An antibody Fv against a halobacterial output domain protein

The starting design was an antibody Fv set against a halobacterial output domain-containing protein from Halobacteria, possibly just one domain of it.

Target: MVQTQTATASVDNVINEVIKSVAEVEDVDPLELTPPLYEVIDPDALESLFANDRTLGKVIFKYSGCEVSVFSDGYISVKSHST

Starting Fv: VH: EVQLVQSGAEVKKPGASVKVSCKASGYTFSRYGLYWVRQAPGQGLEWIGEINTMRGETNFNEKFKSRATLTVDTSTSTAYLELSSLRSEDTAVYYCARENGKDYWGQGTLVTVSS VL: DIQMTQSPSSLSASVGDRVTITCKASQNIELDLAWFQQKPGKAPKGLIRSASKLYSGVPSRFSGSGSGTDFTLTISSLQPEDFATYYCQQDYNDVWTFGQGTKVEIK

Modelled complex:
């Protein structure tokens, strides 16, 4: 299982952190990732994880051959083991 | 430049423990997981386990789960494998490796278990 | 545990030959297979991940294919530096396993 992680996600940077993390796992330039992230998951949905301090949650989705997990506490895990 | 530098060769008696270090440099240590593999002389590769370097979560090959411990020290960017209750069958070269889209390995640590 | 069986255990080939190594998984592992090369006295080197994706810096003569249970590593034109042992490895679940290895000898 090939993986990266970060704990710095917030409403202001979660989209960029997902893209950066997936590009690192795939060893490609972030600008070259296909398809664009917005075709796979609603960016507003990801950002909404951070809208409420009282809500604990996560979103798991597939993107660019990776499984991406985004947690409301700012943790992101990206694993390269999905089709 | 990413590097994984392992501790030097060890000679141990049966029943002892060994602790192998893997010092990482050239990248943010907590961003990538690490895993450990061993190879007995003339034999194939055997996966020992992995550790999430940010959260300390581990997964092990069941064969080693009762005797192996994986830890990290984020202040020194160093991962450790400790193997206890050593037997002659544990004689092997032990490798650490980084989990990501790029392939990085330590140079290996020979552990010899002999009476 | 998921068992990985490689074929052949060893082979001899000439420079320029097309070499094919196979790996069978004991259950469906989708595309979660990597190939490694190891030369005597050296750490393993990753060649391919996710069944067919080459690691950076790996020559294009190496290719991987397959899905599910049957996987193939191909060297399109064997070079002298390709003398090595090759391992497949599954990373489908939390417990990774390697194939037993295939030794490639240059005639």
């Amino acid at each position: 299982m090939v993986q990266t992680q970060t704990a710095t996600a917030s409403v202001d940077n979660v989209i960029n952190e997902v893209i950066k993390s997936v590009a690192e796992v795939e060893d490609v330039d972030p600008l070259e990732l296909t398809p664009p992230l917005y075709e796979v998951i609603d960016p507003d949905a990801l950002e909404s994880l951070f809208a409420n301090d009282r809500t604990l949650g996560k979103v798991i989705f597939k993107y660019s051959g990776c499984e991406v997990s985004v947690f409301s506490d700012g943790y992101i895990s990206v694993k390269s083991h999905s089709t | 430049e990413v590097q994984l530098v392992q501790s030097g060769a060890e000679v141990k008696k049966p029943g002892a423990s060994v602790k192998v270090s893997c010092k990482a440099s050239g990248y943010t240590f907590s961003r990538y997981g690490l895993y450990w593999v061993r190879q007995a002389p003339g034999q194939g590769l055997e996966w020992i386990g992995e550790i999430n370097t940010m959260r300390g979560e581990t997964n092990f090959n069941e064969k080693f789960k009762s005797r192996a411990t994986l830890t990290v020290d984020t202040s020194t960017s160093t991962a450790y494998l400790e193997l206890s209750s050593l037997r002659s069958e544990d004689t092997a070269v032990y490798y650490c490796a980084r989990e990501n889209g790029k392939d990085y390995w330590g140079q290996g640590t020979l552990v010899t278990v002999s009476s | 545990d998921i068992q990985m069986t490689q074929s052949p255990s060893s082979l001899s080939a000439s420079v320029g030959d097309r070499v094919t190594i196979t790996c069978k998984a004991s259950q469906n592992i989708e595309l979660d297979l990597a190939w490694f090369q190891q030369k005597p006295g050296k750490a393993p080197k990753g060649l391919i991940r996710s069944a067919s994706k080459l690691y950076s810096g790996v020559p294009s003569r190496f290719s991987g294919s397959g899905s599910g249970t049957d996987f193939t590593l191909t060297i399109s034109s064997l070079q002298p530096e390709d003398f090595a042992t090759y391992y497949c490895q599954q990373d489908y679940n939390d417990v990774w396993t390697f194939g037993q290895g295939t030794k490639v000898e240059i005639k």

Structures and outcomes alike were computed, not measured, so the binding effects may be mistaken. Numbering runs sequentially along each chain, without an antibody scheme.

The heavy chain lay along the target's N-terminal strand, pairing backbones with Gln5, and reached the helix at Ser21 and Glu24. The light chain met target Met1, Glu26 and the C-terminal tail. Each round was built on the best design so far, the parent.

1. Heavy-chain Ser30→Thr + light-chain Asp32→Ser + Trp96→Leu. Ser30 had hydrogen-bonded through its backbone to target Gln5, while Asp32 rested on target His81 and Trp96 on Met1. This binder was predicted to engage the target more tightly than the parent. Thr30 kept the bond, Ser32 only grazed the tail, and Leu96 had no steady partner. Heavy-chain Glu99 stopped packing on target Gln3, but heavy-chain Glu50 reached Met1 and light-chain Asp94 formed a salt bridge with Lys79. Smaller side chains may have let the Fv settle closer. All three substitutions were carried forward.

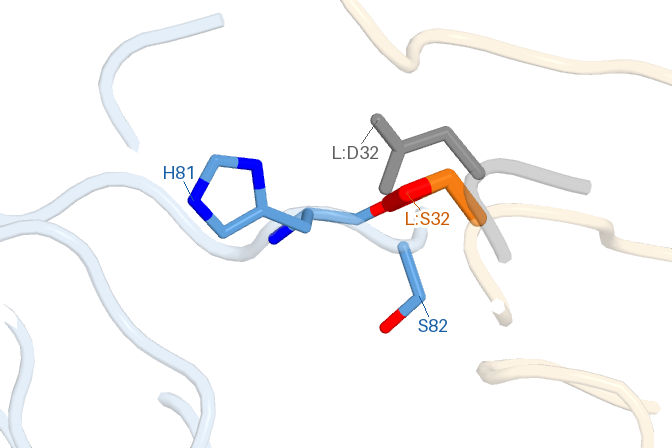
Light-chain Asp32→Ser beside target His81 and Ser82, with the old side chain gray, the new one orange and target residues blue. These views use one predicted model apiece and draw its polar contacts as dashes; the description keeps to bonds found in a majority of the models.

2. Heavy-chain Thr30→Val + Arg55→Lys + light-chain Asp94→Gln. Thr30 had bonded to target Gln5, Arg55 lay on Tyr75, and Asp94 held Lys79 and the Met1 backbone. Afterwards, predicted affinity was much lower. The Fv could not be placed reliably. Neutral glutamine cannot form the Lys79 salt bridge, which is one possible cause.

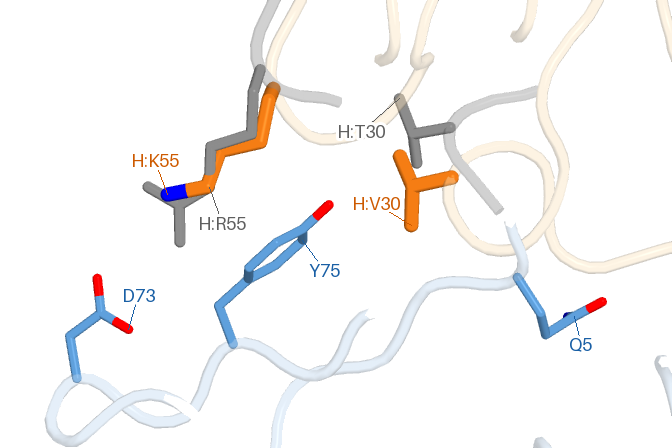
Heavy-chain Arg55→Lys and Thr30→Val with target Gln5, Asp73 and Tyr75.

3. Heavy-chain Arg31→Ser + Tyr35→Met + light-chain Asp94→Glu. Arg31 had tied together target Gln5, Ser21 and Glu24, Tyr35 packed on Met1, and Asp94 paired with Lys79. The substitutions left the modelled hold far looser than the parent's. No dependable pose emerged, perhaps because serine lacks the reach and charge to pair with Glu24.

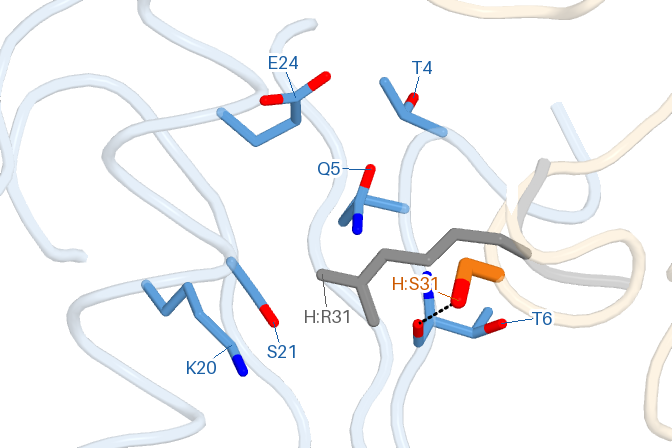
Heavy-chain Arg31→Ser with target Gln5, Ser21 and Glu24.

4. Heavy-chain Arg31→Lys + Met54→Tyr + Gly101→Pro. Arg31 had linked the target's strand and helix, Met54 lay across Gln5, Thr6, Ala7 and Tyr75, and Gly101 skimmed the helix end. Predicted binding was weaker than the parent's. Lys31 kept the backbone pairing and Glu24 salt bridge but lost Ser21, Tyr54 packed only on Ala7 and Tyr75, and Pro101 brushed Glu24. Heavy-chain Lys102 also lost its salt bridge to target Asp27. New contacts elsewhere apparently did not compensate.

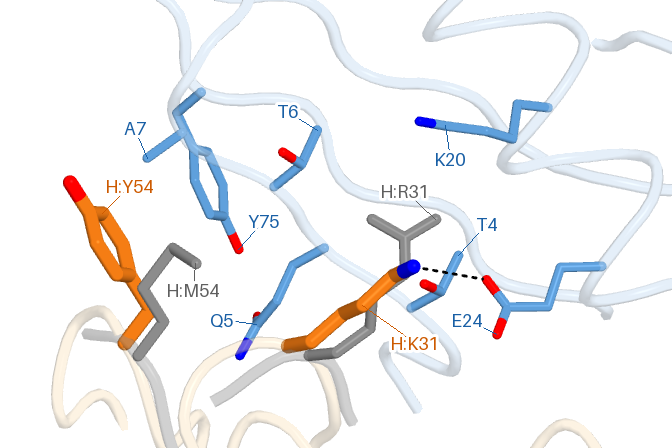
Heavy-chain Arg31→Lys and Met54→Tyr with target Gln5, Ala7, Glu24 and Tyr75.

5. Heavy-chain Gly101→His + light-chain Leu31→His + Asp91→Tyr. All three had been peripheral, with Gly101 near target Glu24 and Val25, Leu31 near Ser82, and Asp91 near Met1 and His81. The computed effect on binding was strongly negative. The complex had no trustworthy arrangement, possibly because the new rings found too little room.

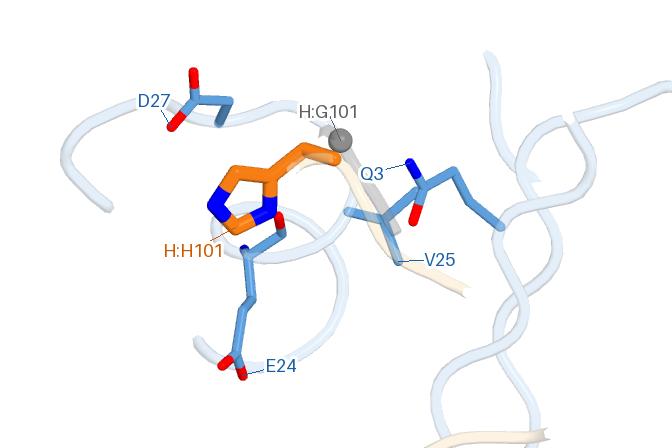
Heavy-chain Gly101→His with target Gln3, Glu24, Val25 and Asp27.

6. Heavy-chain Leu34→Lys + light-chain Tyr92→Asp + Asp94→Arg. Leu34 had grazed target Met1 and Tyr92 had grazed His81, while Asp94 paired with Lys79. The prediction was a large loss in binding relative to the parent. Docking was uncertain. Arg94 would face a like charge, and Lys34 would charge a position that usually points into the antibody core.

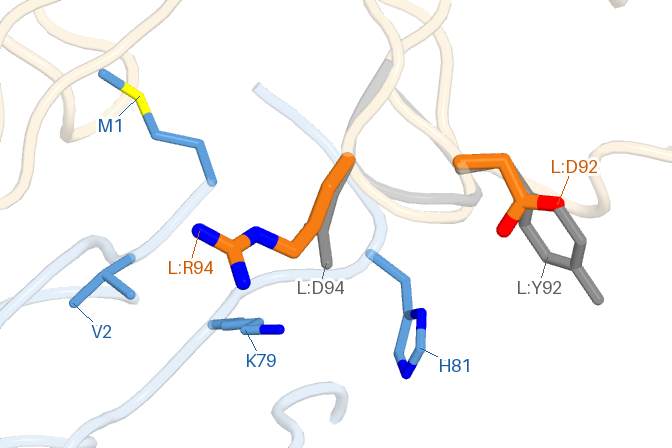
Light-chain Asp94→Arg and Tyr92→Asp, laid onto the parent's pose, with target Met1, Lys79 and His81.

7. Heavy-chain Leu34→Met + Met54→Ser + light-chain Asp94→Trp. Leu34 had been close to target Met1, Met54 covered the strand and Tyr75, and Asp94 held Lys79. This binder was expected to engage the target far less tightly than the parent. Met34 made no steady contact, Ser54 hardly reached Thr6 and Tyr75, and Trp94 packed along Lys79 to His81, bonding to the latter. The heavy-chain backbone pairing slid from target Gln5 to Thr6. Losing both the methionine packing and the salt bridge may have freed the Fv to slip.

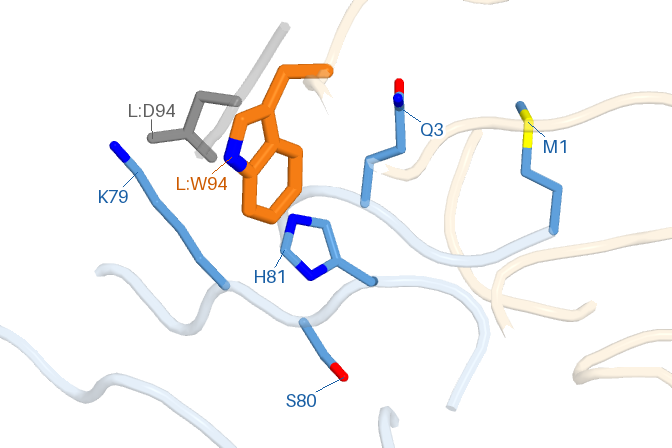
Light-chain Asp94→Trp with target Met1, Lys79, Ser80 and His81.

8. Heavy-chain Thr30→Val + Arg31→Lys + light-chain Leu33→Lys. Thr30 and Arg31 had gripped target Gln5, with Arg31 also reaching the helix, whereas Leu33 had no steady contact. With these substitutions, computed affinity fell sharply. No convincing pose was found. Lys31 had still docked in round 4, so suspicion also falls on Val30 and on a lysine at the normally buried position 33.

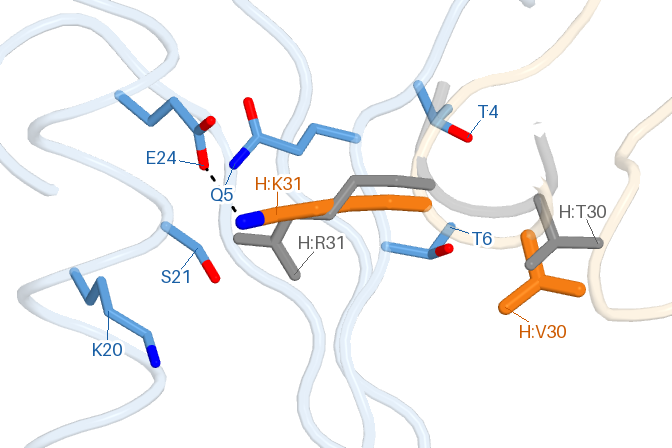
Heavy-chain Arg31→Lys and Thr30→Val with target Gln5, Ser21 and Glu24.

9. Heavy-chain Tyr32→Met + light-chain Ser50→Ile + Asp91→Ala. Tyr32 had packed on target Thr4 and hydrogen-bonded to Glu24, while Ser50 and Asp91 lightly touched the region around Ser80. The predicted hold became far looser than the parent's. The placement was unreliable. Each substitution removed a polar group from a largely polar interface, which may have contributed.

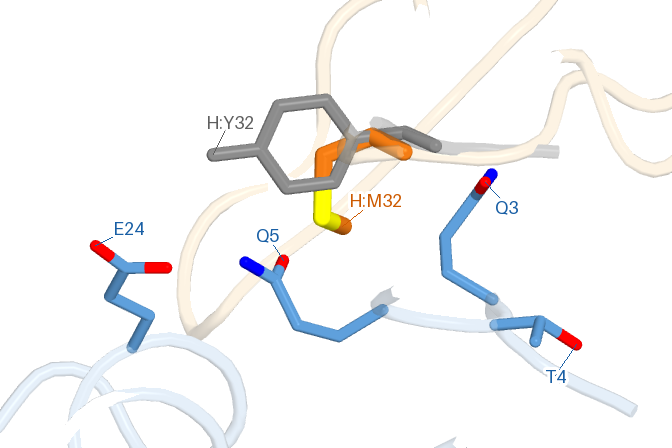
Heavy-chain Tyr32→Met with target Gln3, Thr4, Gln5 and Glu24.

10. Heavy-chain Tyr32→Phe + Met54→Phe + Gly101→Leu. Tyr32 had contacted target Thr4 and Glu24, Met54 the strand and Tyr75, and Gly101 the edge of the helix. Modelled binding was much weaker than the parent's. The Fv found no well-defined position. As rounds 4 and 5 also suggested, position 101 may need glycine's small size or flexibility.

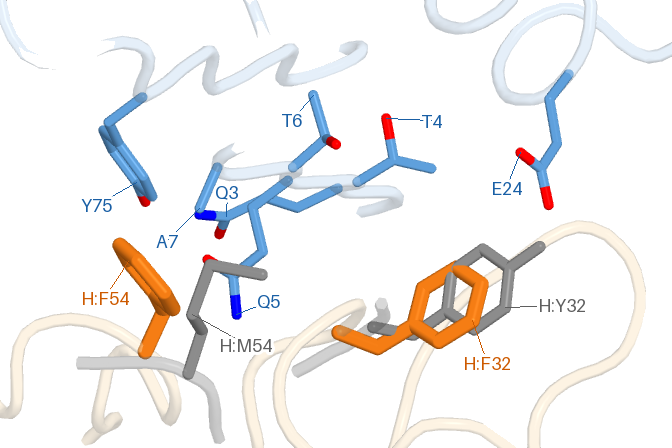
Heavy-chain Met54→Phe and Tyr32→Phe with target Thr4, Gln5, Glu24 and Tyr75.

11. Heavy-chain Tyr35→Trp + light-chain Arg49→Phe + Ser50→Tyr. Tyr35 had rested on target Met1, the framework residue Arg49 packed on Glu26 and bonded to its backbone, and Ser50 sat near Ser80 and Ser82. The predicted effect on binding was heavily negative. No pose could be trusted. Phenylalanine cannot donate arginine's hydrogen bond, and the larger rings may have crowded the interface.

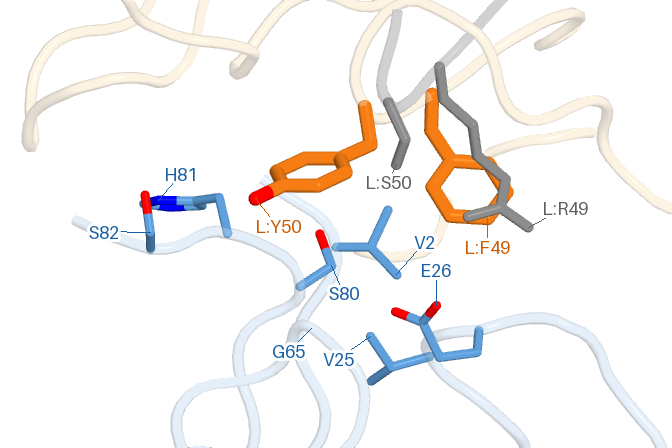
Light-chain Arg49→Phe and Ser50→Tyr with target Val25, Glu26, Ser80 and Ser82.

12. Heavy-chain Arg31→Lys + Met54→Tyr + light-chain Ser32→Asp. Arg31 and Met54 had both held the target strand, and Ser32 skimmed His81 and Ser82. The computed result was a large loss in binding against the parent. Asp32 hydrogen-bonded to target Ser82, but Lys31 again missed Ser21 and Tyr54 again stopped packing on Gln5 and Thr6. Those losses probably mattered, though the contacts do not explain a steeper fall than in round 4.

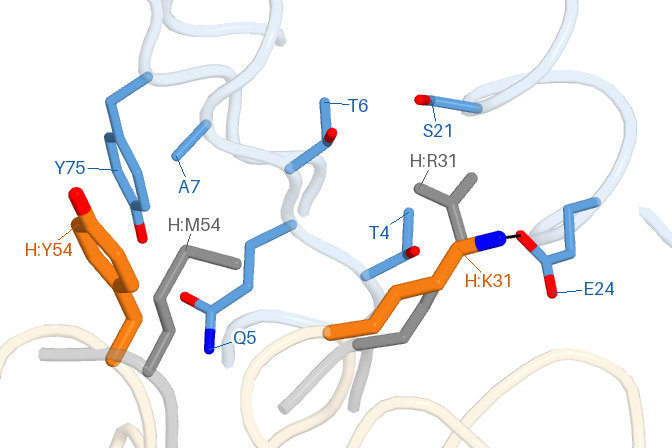
Heavy-chain Arg31→Lys and Met54→Tyr with target Gln5, Thr6, Ser21, Glu24 and Tyr75.

13. Heavy-chain Thr30→Met + Glu50→Leu + Lys102→His. Thr30 had bonded to target Gln5, Glu50 packed on Met1, and Lys102 formed a salt bridge with Asp27. This binder was predicted to engage the target much less tightly than the parent. Its position was unresolved. Histidine, shorter and mostly neutral, was probably a poor partner for Asp27.

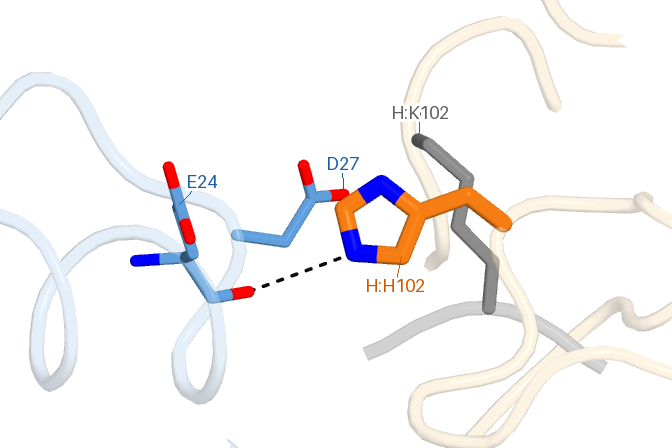
Heavy-chain Lys102→His with target Glu24 and Asp27.

14. Heavy-chain Thr30→Gly + Tyr35→Pro + light-chain Ser32→Glu. Thr30 had bonded to target Gln5, Tyr35 lay on Met1, and Ser32 grazed the tail. After these substitutions, expected affinity was lower. Pro35 still touched Met1 and Glu32 merely brushed His81. The pose shifted, with Gly30 and heavy-chain Arg31 now pairing with target Thr6, and Arg31 gaining a salt bridge to Glu17. Glycine and proline may have reshaped the loop into this less favorable register.

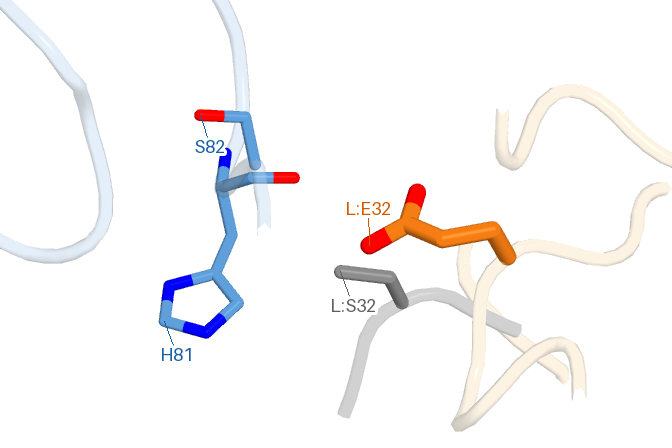
Light-chain Ser32→Glu with target His81 and Ser82.

15. Heavy-chain Tyr32→Thr + Gly33→Asp + light-chain Ser32→Asn. Tyr32 had held target Thr4 and Glu24, Gly33 had skimmed Val2 and Gln5, and Ser32 lay near His81 and Ser82. The substitutions left the predicted hold tighter than the parent's. Thr32 made only glancing contact, but Asp33 packed on target Gln3 and heavy-chain Asn100 took over hydrogen bonding to Glu24. Asn32 bonded to the Ser82 backbone, light-chain Leu31 paired backbones with that residue, and light-chain Glu30 bonded to His81. A better-secured tail plausibly outweighed the lost tyrosine. All three substitutions were kept.

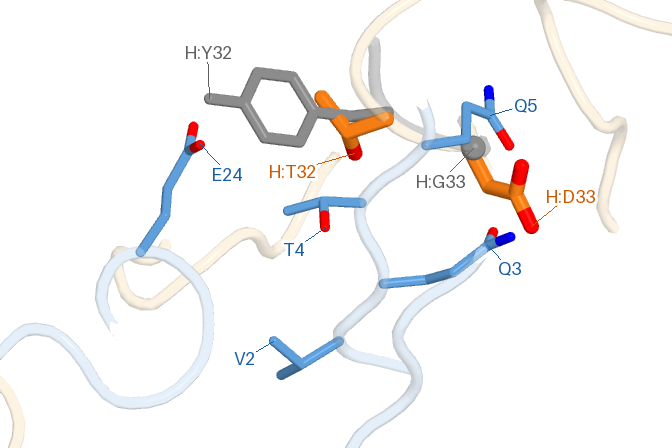
Heavy-chain Tyr32→Thr and Gly33→Asp with target Val2, Gln3, Thr4, Gln5 and Glu24.

The best design came from round 15, and differed from the start by heavy-chain Ser30→Thr + Tyr32→Thr + Gly33→Asp and light-chain Asp32→Asn + Trp96→Leu. Its predicted binding was far better than the starting design's, with moderate confidence in the interface.

Final Fv: VH: EVQLVQSGAEVKKPGASVKVSCKASGYTFTRTDLYWVRQAPGQGLEWIGEINTMRGETNFNEKFKSRATLTVDTSTSTAYLELSSLRSEDTAVYYCARENGKDYWGQGTLVTVSS VL: DIQMTQSPSSLSASVGDRVTITCKASQNIELNLAWFQQKPGKAPKGLIRSASKLYSGVPSRFSGSGSGTDFTLTISSLQPEDFATYYCQQDYNDVLTFGQGTKVEIK

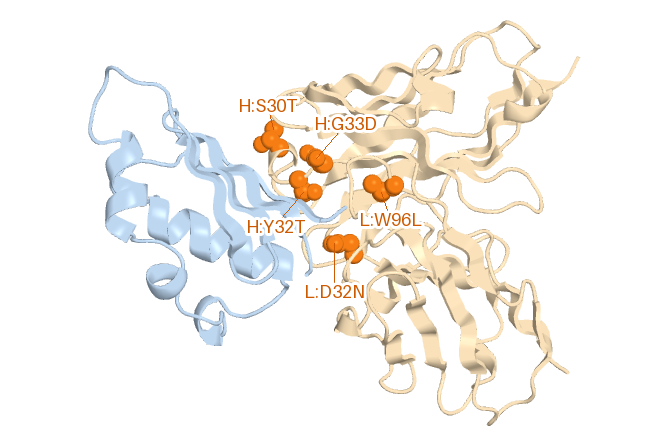
The final complex, with the target pale blue, the binder pale orange and side chains that differ from the start as orange spheres.

No substitution was tested alone, so preferences at single positions remain inferences. In the heavy chain, the predictions favored Arg31, pairing backbones with target Gln5 while reaching Ser21 and Glu24, and a flexible, hydrophobic Met54 across the strand and Tyr75. They favored complementary charges: heavy-chain Arg55 and Lys102 for target Asp73 and Asp27, light-chain Arg49 and Lys53 for Glu26, and light-chain Asp94 for Lys79. Modest polar side chains suited heavy-chain positions 32 and 33 and light-chain position 32, the last helping to hold target Ser82. The predictions went against variants that replaced heavy-chain Arg31, Met54 or Gly101 or light-chain Asp94, put lysine in likely core positions, or slid the strand pairing from target Gln5 to Thr6.